# Side chains at the interface of a nanobody and TOM1-like protein 2

The target is the GAT domain of human TOM1-like protein 2: EQIARLRSELDVVRGNTKVMSEMLTEMVPGQEDSSDLELLQELNRTCRAMQQRIVELISRVSNEEVTEELLHVNDDLNNVFLRYERFER

The starting nanobody, numbered sequentially along its chain, is: DVQLVESGGGLVQAGGSLRLSCAASGFTLSSYSMYWGRQAPGKGREWVSGILGDGNDKAYASSVKGRFTISRDNAKNTLYLQMNNLKPEDTALYYCARLKRPGEEGKYWGQGTQVTVSS

Modelled complex:
């Protein structure tokens, strides 16, 4: 039951990460509307907050399958953040 | 022609609920990622929620997580935003959007539907 709650939280993070990745794929730096940029910036703030929770969970969860899922999600977050930083530079 | 038409807004008391609709024409909604944004009086636009074209991945701003649910009905080519436990801070013009890609012209968000939450 607690593992099911953790996976539910993880699914939300996965969703936000994938949507952010799609935004970065569709947008061209310097040619985006200001409203499109505001959308991306808010999603970035949301994903940064979620990563803090993911890192905390990695240190506390003992289930091997859940830990591997958390590590994958964290890696996906880091990849998206790298893309975001390059987009904004 | 790509067209997005929002509806379902109105005046509601704090704690109440509304369901917004966004009817899409000129493209197949399920082939694109779709987003809800909002604009409060005198403020810039805020991202609220998004859904990928396959419908399985959804995203929410921190301020609405747990209260708002994005969904869609592919048969009706319509995007939805279910808003629960509304707060005065949610007062805004809500619009749906498909992001503009390089080389595209035209408008990829609707006119919006007003949501006013009284305290």
């Amino acid at each position: 039951e607690q593992i099911a709650r953790l996976r539910s939280e993880l699914d939300v993070v996965r969703g936000n990460t994938k949507v952010m990745s799609e935004m970065l794929t569709e947008m061209v730096p310097g040619q985006e509307d200001s409203s499109d940029l505001e959308l991306l910036q808010e999603l970035n703030r949301t994903c940064r907050a979620m990563q803090q929770r993911i890192v905390e969970l990695i240190s506390r969860v003992s289930n091997e399958e859940v830990t591997e899922e958390l590590l994958h999600v964290n890696d996906d977050l880091n990849n998206v953040f790298l893309r975001y930083e390059r987009f904004e530079r | 022609d790509v067209q997005l038409v929002e509806s379902g807004g109105g005046l509601v008391q704090a704690g109440g609920s509304l369901r917004l609709s966004c009817a899409a024409s000129g493209f197949t909604l399920s082939s694109y990622s779709m987003y809800w944004g909002r604009q409060a009086p005198g403020k810039g636009r805020e991202w609220v929620s998004g859904i990928l074209g396959d419908g399985n991945d959804k995203a929410y701003a921190s301020s609405v997580k747990g209260r708002f649910t994005i969904s869609r009905d592919n048969a009706k080519n319509t995007l939805y935003l279910q808003m629960n436990n509304l707060k005065p801070e949610d007062t805004a013009l809500y619009y749906c959007a498909r992001l503009k890609r390089p080389g595209e012209e035209g408008k990829y968000w609707g006119q919006g539907t007003q949501v006013t939450v009284s305290s």

All structures and changes in binding described here are computed predictions, not laboratory measurements.

## The CDR loops and the target's E22 to V28 stretch

In silico, the affinity of the mutant carrying L29F, P102R and K107E declines relative to the parent sequence, meaning the best design so far, here the starting one. In the parent, binder P102 rests against target V28, while L29 and K107 have no stable partner. The mutant cannot be placed reliably on the target, so its contacts offer no explanation.

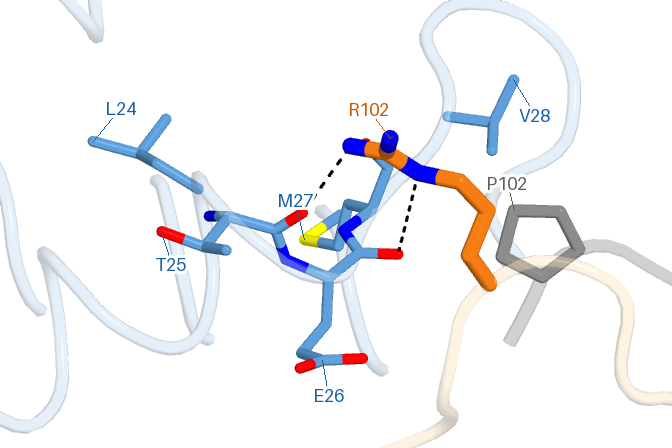
The P102R edit near target E26, M27 and V28, with the old side chain in gray, the new one in orange and target residues in blue. Each close-up shows one of several predicted models, with close polar atoms joined by dashes; the description keeps to bonds found in a majority of the models.

With S33L, G53K and N56K, the binder's predicted grip tightens greatly. S33 only grazes target E22, whereas L33 packs against it. G53 has no lasting contact, but K53 forms salt bridges with target E22 and E26, a helical turn apart. Position 56 stays free, and binder Y35 trades packing on target V19 and M23 for a hydrogen bond to D36. Charge pairing and fuller packing plausibly both help, though this mutant cannot separate them. All three edits are carried forward.

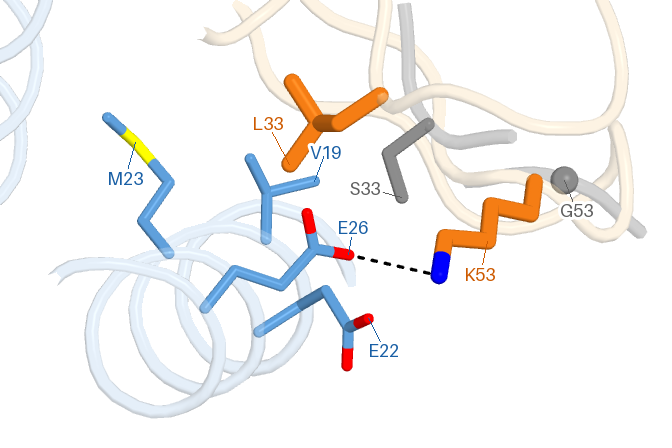
The S33L and G53K edits with target V19, E22, M23 and E26.

The binder with R101K is a stronger predicted hit than the parent sequence, and the edit is kept. R101 only brushes target E26, and K101 has no steady contact, so local interactions do not explain the gain. The effect may be indirect, since framework R45 acquires a salt bridge to target E38.

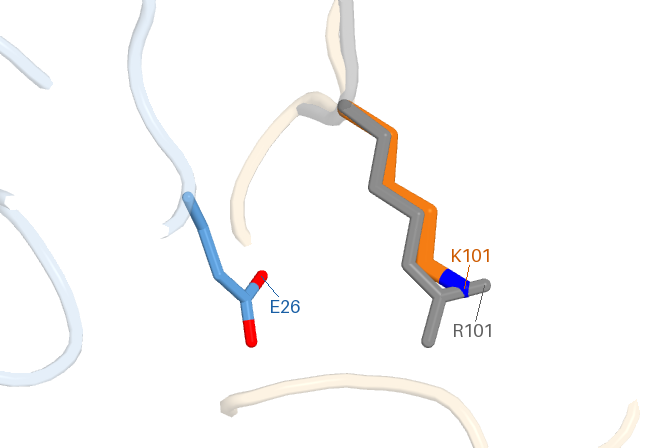
The R101K edit beside target E26.

## The acidic sites at target D36 and E26

The modelled outcome for Y35K, compared with the parent sequence, is a large loss. Binder Y35 hydrogen-bonds to target D36 and lies against L39. Lysine still touches L39, makes a salt bridge to D36 and hydrogen-bonds to target S35, but the framework loses polar links to target N16, E38 and E42. One reading is that pairing a charge here does not repay the cost of stripping away its water.

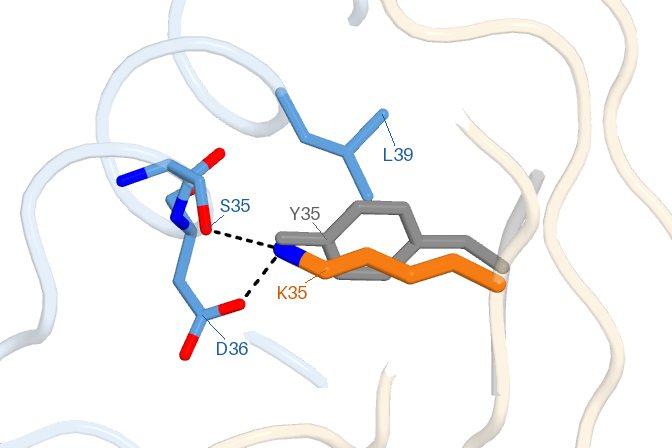
The Y35K edit with target S35, D36 and L39.

The mutant with S31D, K56N and K101R is classed by prediction as strongly affinity-reducing. Binder positions 31 and 56 have no stable contacts before or after. The restored R101 forms a salt bridge to target E26, while the bridge from binder R45 to E38 disappears. This agrees with the earlier preference for K101, although the other edits may add to the loss.

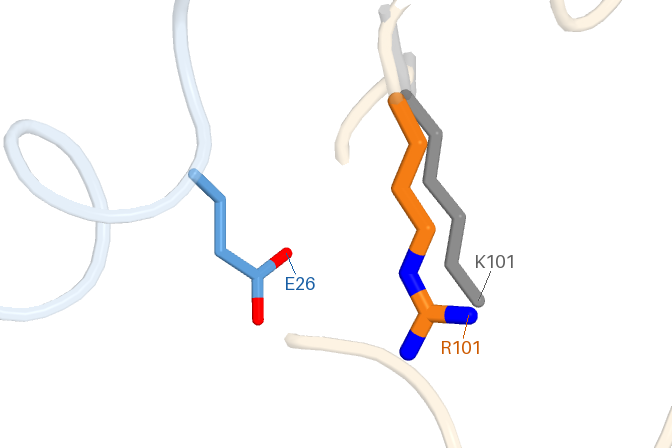
The K101R edit beside target E26.

The K53N, A59Q and G103L mutant is expected to lose much affinity. N53 gives up the salt bridge to target E26, and L103 lacks the backbone hydrogen bond that glycine makes to target Q31. Q59 keeps alanine's contacts with target N16 and V19 and also reaches L43, which binder W47 leaves. The larger side chain may be crowding the tryptophan aside.

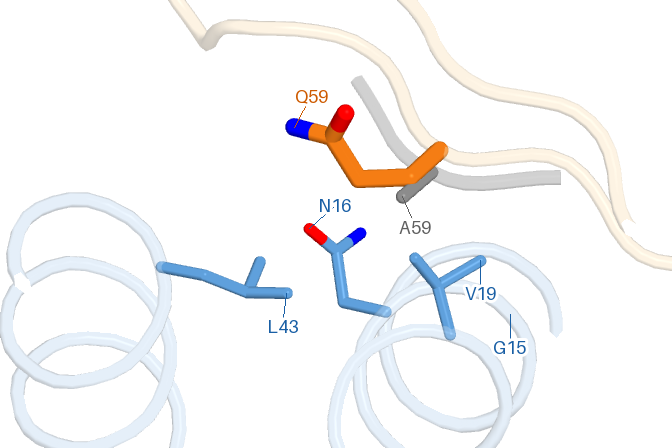
The A59Q edit with target N16, V19 and L43.

For K53N alone, computed affinity declines relative to the parent sequence. The shorter, neutral asparagine hardly reaches target E26 and cannot form a salt bridge. This isolates the value of K53, probably its positive charge at an acidic patch. The loss is smaller than in the preceding mutant, suggesting that A59Q, G103L or both do further harm there.

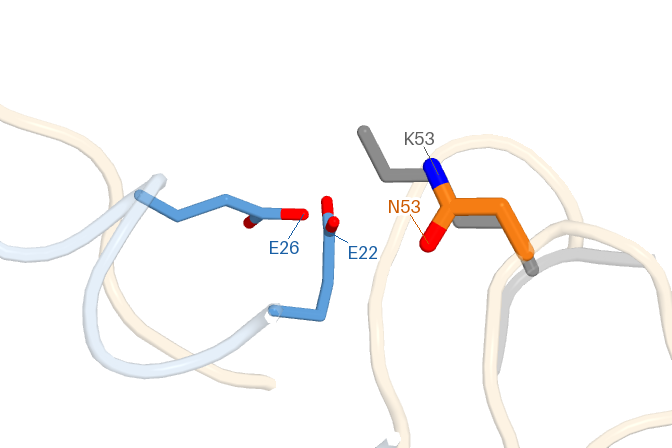
The K53N edit with target E22 and E26.

## CDR3 and the target's V28 to D33 loop

The modelled grip of the K107S mutant neither tightens nor loosens appreciably. In the current parent, K107 lies against target D33 and forms a salt bridge with D36. Serine instead hydrogen-bonds to D33, and binder W109 settles against target S35. These contacts may offset the missing bridge. The parent sequence retains K107.

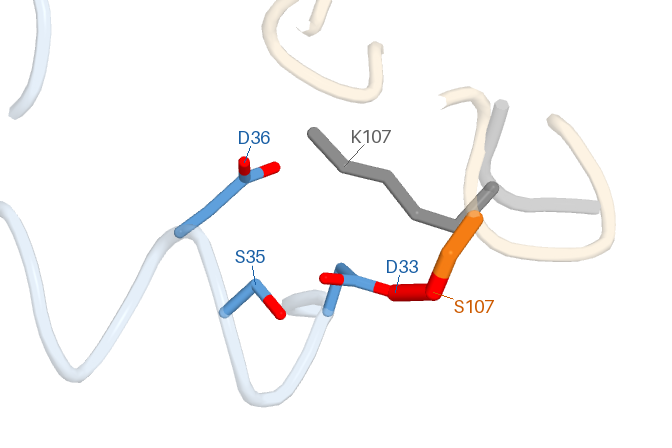
The K107S edit with target D33, S35 and D36.

The binder with P102L, G103E and K107N is a weaker predicted hit than the parent sequence. L102 keeps proline's contact with target V28 and adds Q31, but E103 loses the backbone bond to Q31, and N107 lets go of target D33 and D36. Since serine is tolerated at 107, losing that lysine seems an incomplete explanation. Replacing a flexible glycine with an acid, facing an already acidic target, may also matter.

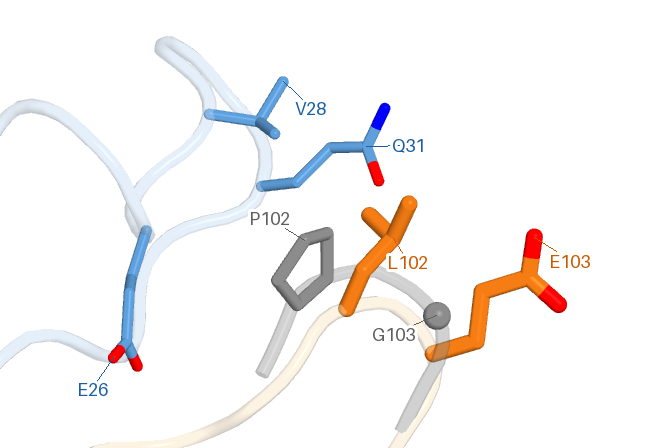
The P102L and G103E edits with target E26, V28 and Q31.

For Y35F, A59N and P102S, the computed outcome against the parent sequence is a large loss. The edits remove the hydroxyl that bonds to target D36, enlarge the side chain beside target N16 and V19, and replace the rigid proline on V28. No dependable bound arrangement emerges, so the new contacts are unknown and no single edit can be blamed.

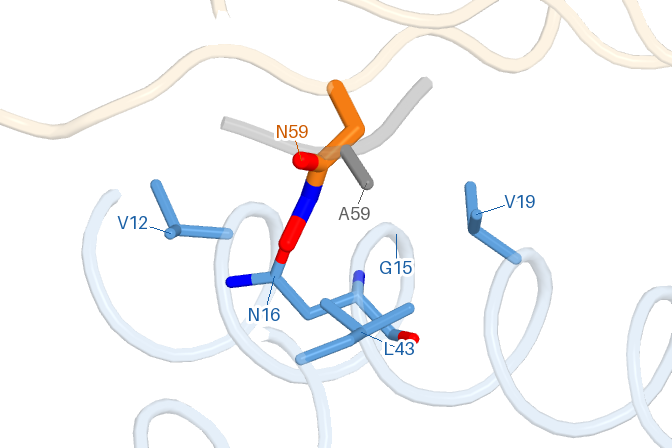
The A59N edit with target V12, N16, V19 and L43.

The mutant with K100L, P102Y and G103N is predicted to be strongly affinity-reducing. Binder K100 hydrogen-bonds to the backbone of target Q31, leans on D33 and bonds to D36 through its own backbone. Leucine preserves only that last interaction, which needs no particular side chain. Y102 scarcely meets target V28, and N103 loses the bond to Q31. Together the edits appear to release CDR3 from the target loop.

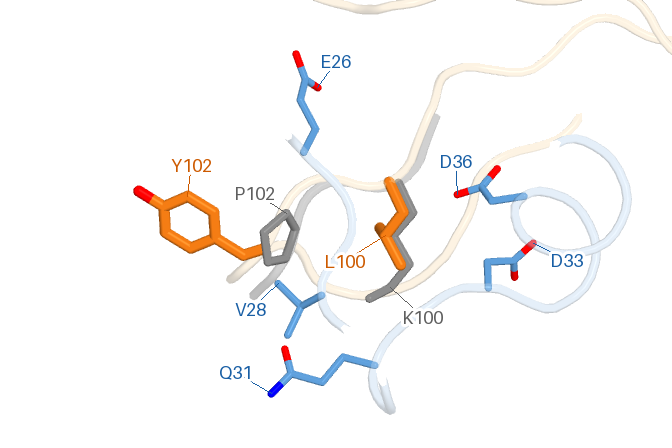
The K100L and P102Y edits with target V28, Q31, D33 and D36.

## The helical face around target V19, M23 and L39

The Y35L, D57Y and P102K mutant loses predicted affinity. L35 still touches target L39 but cannot hydrogen-bond to D36. Y57 stays against target K18 without aspartate's salt bridge. K102 maintains the contact with target V28 and adds a hydrogen bond between its backbone and that of E26. The addition apparently fails to cover the losses, though the individual costs are unresolved.

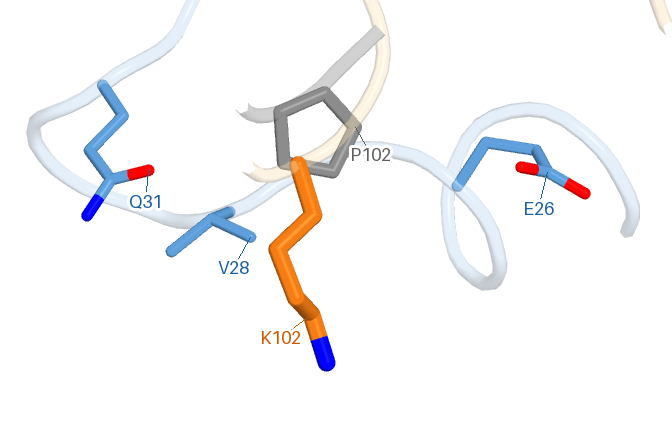
The P102K edit with target E26, V28 and Q31.

In silico, the affinity of the Y35K, L99I and K100W mutant falls far below that of the parent sequence. K35 again pairs with target D36. Binder L99 fits against target M23, E26, M27 and D36, whereas isoleucine, branching nearer the backbone, reaches only D36. W100 loses the contacts with target Q31 and D33. Because Y35K alone gives a large loss, the cost of the other edits is uncertain.

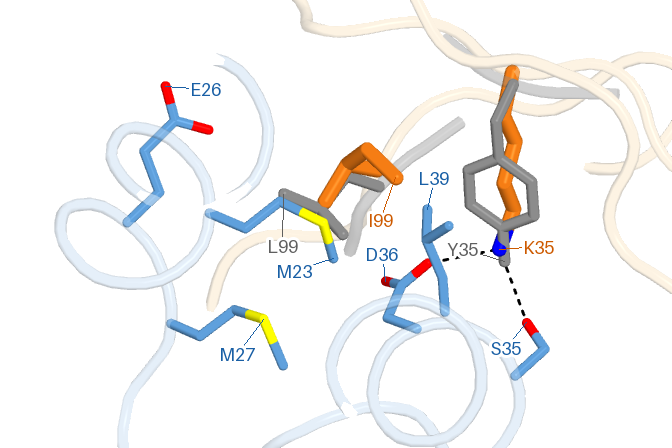
The L99I and Y35K edits with target M23, M27, D36 and L39.

With Y35F, L52I and P102H, the predicted grip tightens. F35 gives up the hydrogen bond to target D36 and now packs against V19 and M23 as well as L39, a nonpolar surface suited to a plain aromatic ring. I52 touches target V19 and E22 just as leucine does. H102 keeps the contact with target V28 and adds a hydrogen bond to Q31, although binder G103 loses its own bond there. All three edits enter the parent sequence. Y35F also appears in an earlier losing combination, which shows how little a group of edits can say about one member.

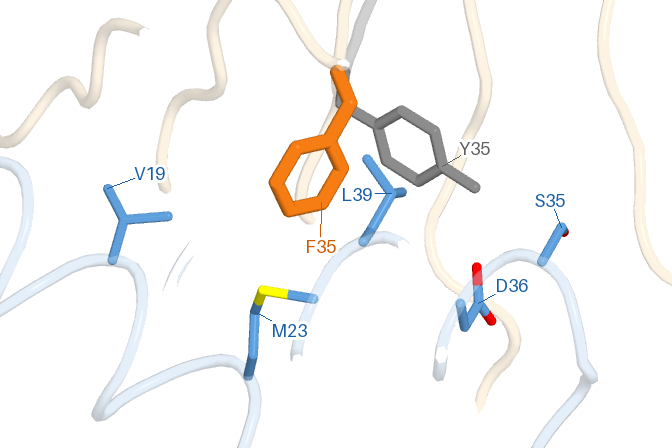
The Y35F edit with target V19, M23, D36 and L39.

The binder with the reversal F35Y is a weaker computed hit than the new parent sequence. Tyrosine regains the hydrogen bond to target D36 and keeps L39, but withdraws from V19 and M23. This single edit isolates the preference for phenylalanine in this background. Nonpolar packing seems more valuable here than a polar link to D36, a reading that also fits lysine's large loss and the limited reach of leucine.

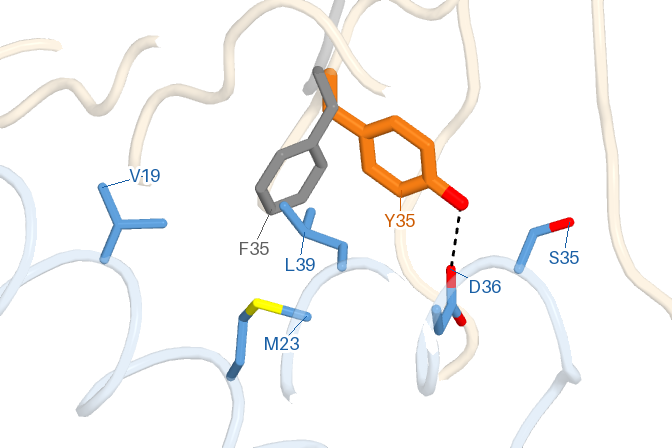
The F35Y edit with target V19, M23, D36 and L39.

## CDR2 and CDR3 around target E26, M27 and Q31

The predicted outcome for I52H, K58W and L99K, set against the parent sequence, is a large loss. In the parent, I52 covers target V19 and E22, K58 skims G15, N16 and V19, and L99 nestles beside M23 and M27. The mutant's position on the target is too uncertain to yield contacts. Putting polar or charged groups at nonpolar packing positions is a plausible cause, as is the added bulk at 58.

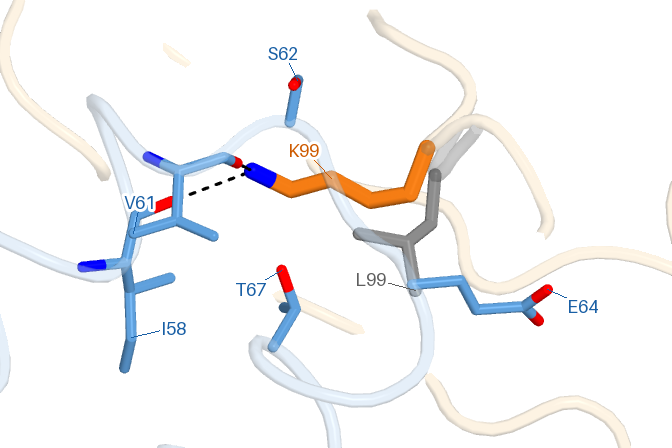
The L99K edit, with the old binder laid onto the new pose and target I58, V61, S62, E64 and T67 drawn.

The mutant with K53R, K100R and E104D is classed computationally as affinity-reducing. R53 retains the salt bridge to target E26. R100 keeps the backbone bond to target D36 and exchanges packing on D33 for a hydrogen bond to the Q31 backbone, while position 104 remains unengaged. Nearby, binder H102 loses its hold on target V28 and Q31. Every charge is conserved, so the loss may reflect side-chain shape and its effect on how CDR3 sits.

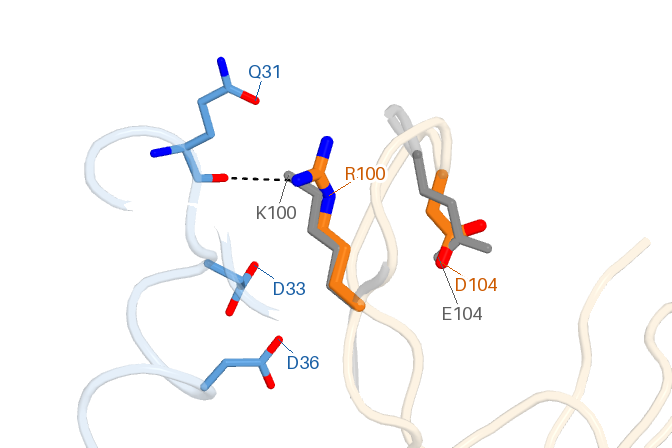
The K100R and E104D edits with target Q31, D33 and D36.

The H102L mutant is expected to lose affinity. Leucine preserves the packing against target V28 but has no polar group to replace histidine's hydrogen bond to Q31. That bond probably contributes to histidine's advantage, although framework contacts with target V12, E42 and T46 also slip.

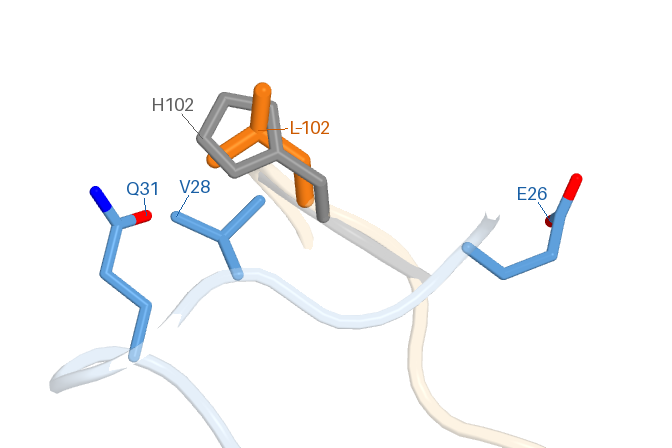
The H102L edit with target E26, V28 and Q31.

In silico, the affinity of the L99E mutant drops steeply relative to the parent sequence. Leucine's packing against target M23, E26, M27 and D36 gives way to a complex that cannot be modelled with confidence. A carboxylate here would probably be poorly solvated beside the methionines and repelled by the acids. With the earlier mutant containing L99K, this suggests that the site favors a nonpolar side chain over either charge.

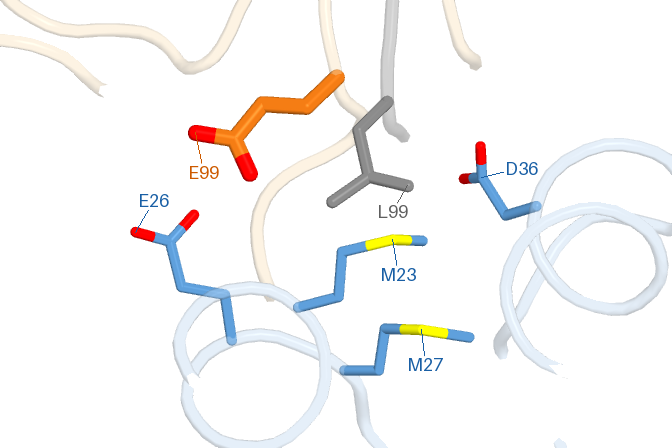
The L99E edit with target M23, E26, M27 and D36.

## The whole interface

The best design overall carries S33L, Y35F, L52I, G53K, N56K, R101K and P102H. It is predicted to bind far better than the starting nanobody, and its interface is modelled with confidence.

Its sequence is: DVQLVESGGGLVQAGGSLRLSCAASGFTLSSYLMFWGRQAPGKGREWVSGIIKDGKDKAYASSVKGRFTISRDNAKNTLYLQMNNLKPEDTALYYCARLKKHGEEGKYWGQGTQVTVSS

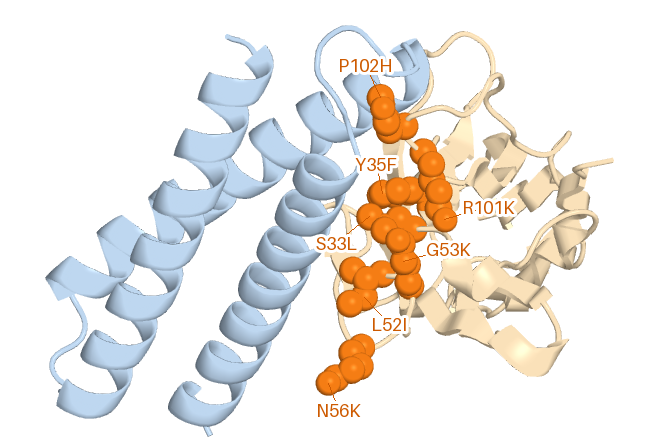
The whole final complex, with the target in pale blue, the binder in pale orange and side chains that differ from the start as orange spheres.

The predictions favor a binder that covers target V19, M23, M27 and L39 with nonpolar side chains. Single edits support phenylalanine at binder position 35 and leucine at 99. L33, I52 and the small A59 extend this surface, though their contributions are never isolated.

Around that center, the favored side chains are polar. Lysine at binder position 53 pairs with target E26, and histidine at 102 both touches V28 and hydrogen-bonds to Q31. Lysine is preferred to arginine at 101 despite having no steady contact. Binder K100 and K107 meet target D33 and D36, with serine an acceptable substitute at 107.

The framework also carries part of the interface, with R45 pairing with target E38 and W47 lying along L39, E42, L43 and T46. Many weaker mutants lose the backbone hydrogen bond from W47 to E42, which may make it a marker of a well-seated binder.

The predictions disfavor lysine or tyrosine at binder position 35, a charge at 99, asparagine at 53 and leucine at 102. Replacing G103 also deserves caution, although it is tested only alongside other edits. Even on this acidic target, an added salt bridge can accompany weaker predicted binding, so positive charge seems best placed at the rim, where it leaves the nonpolar center intact.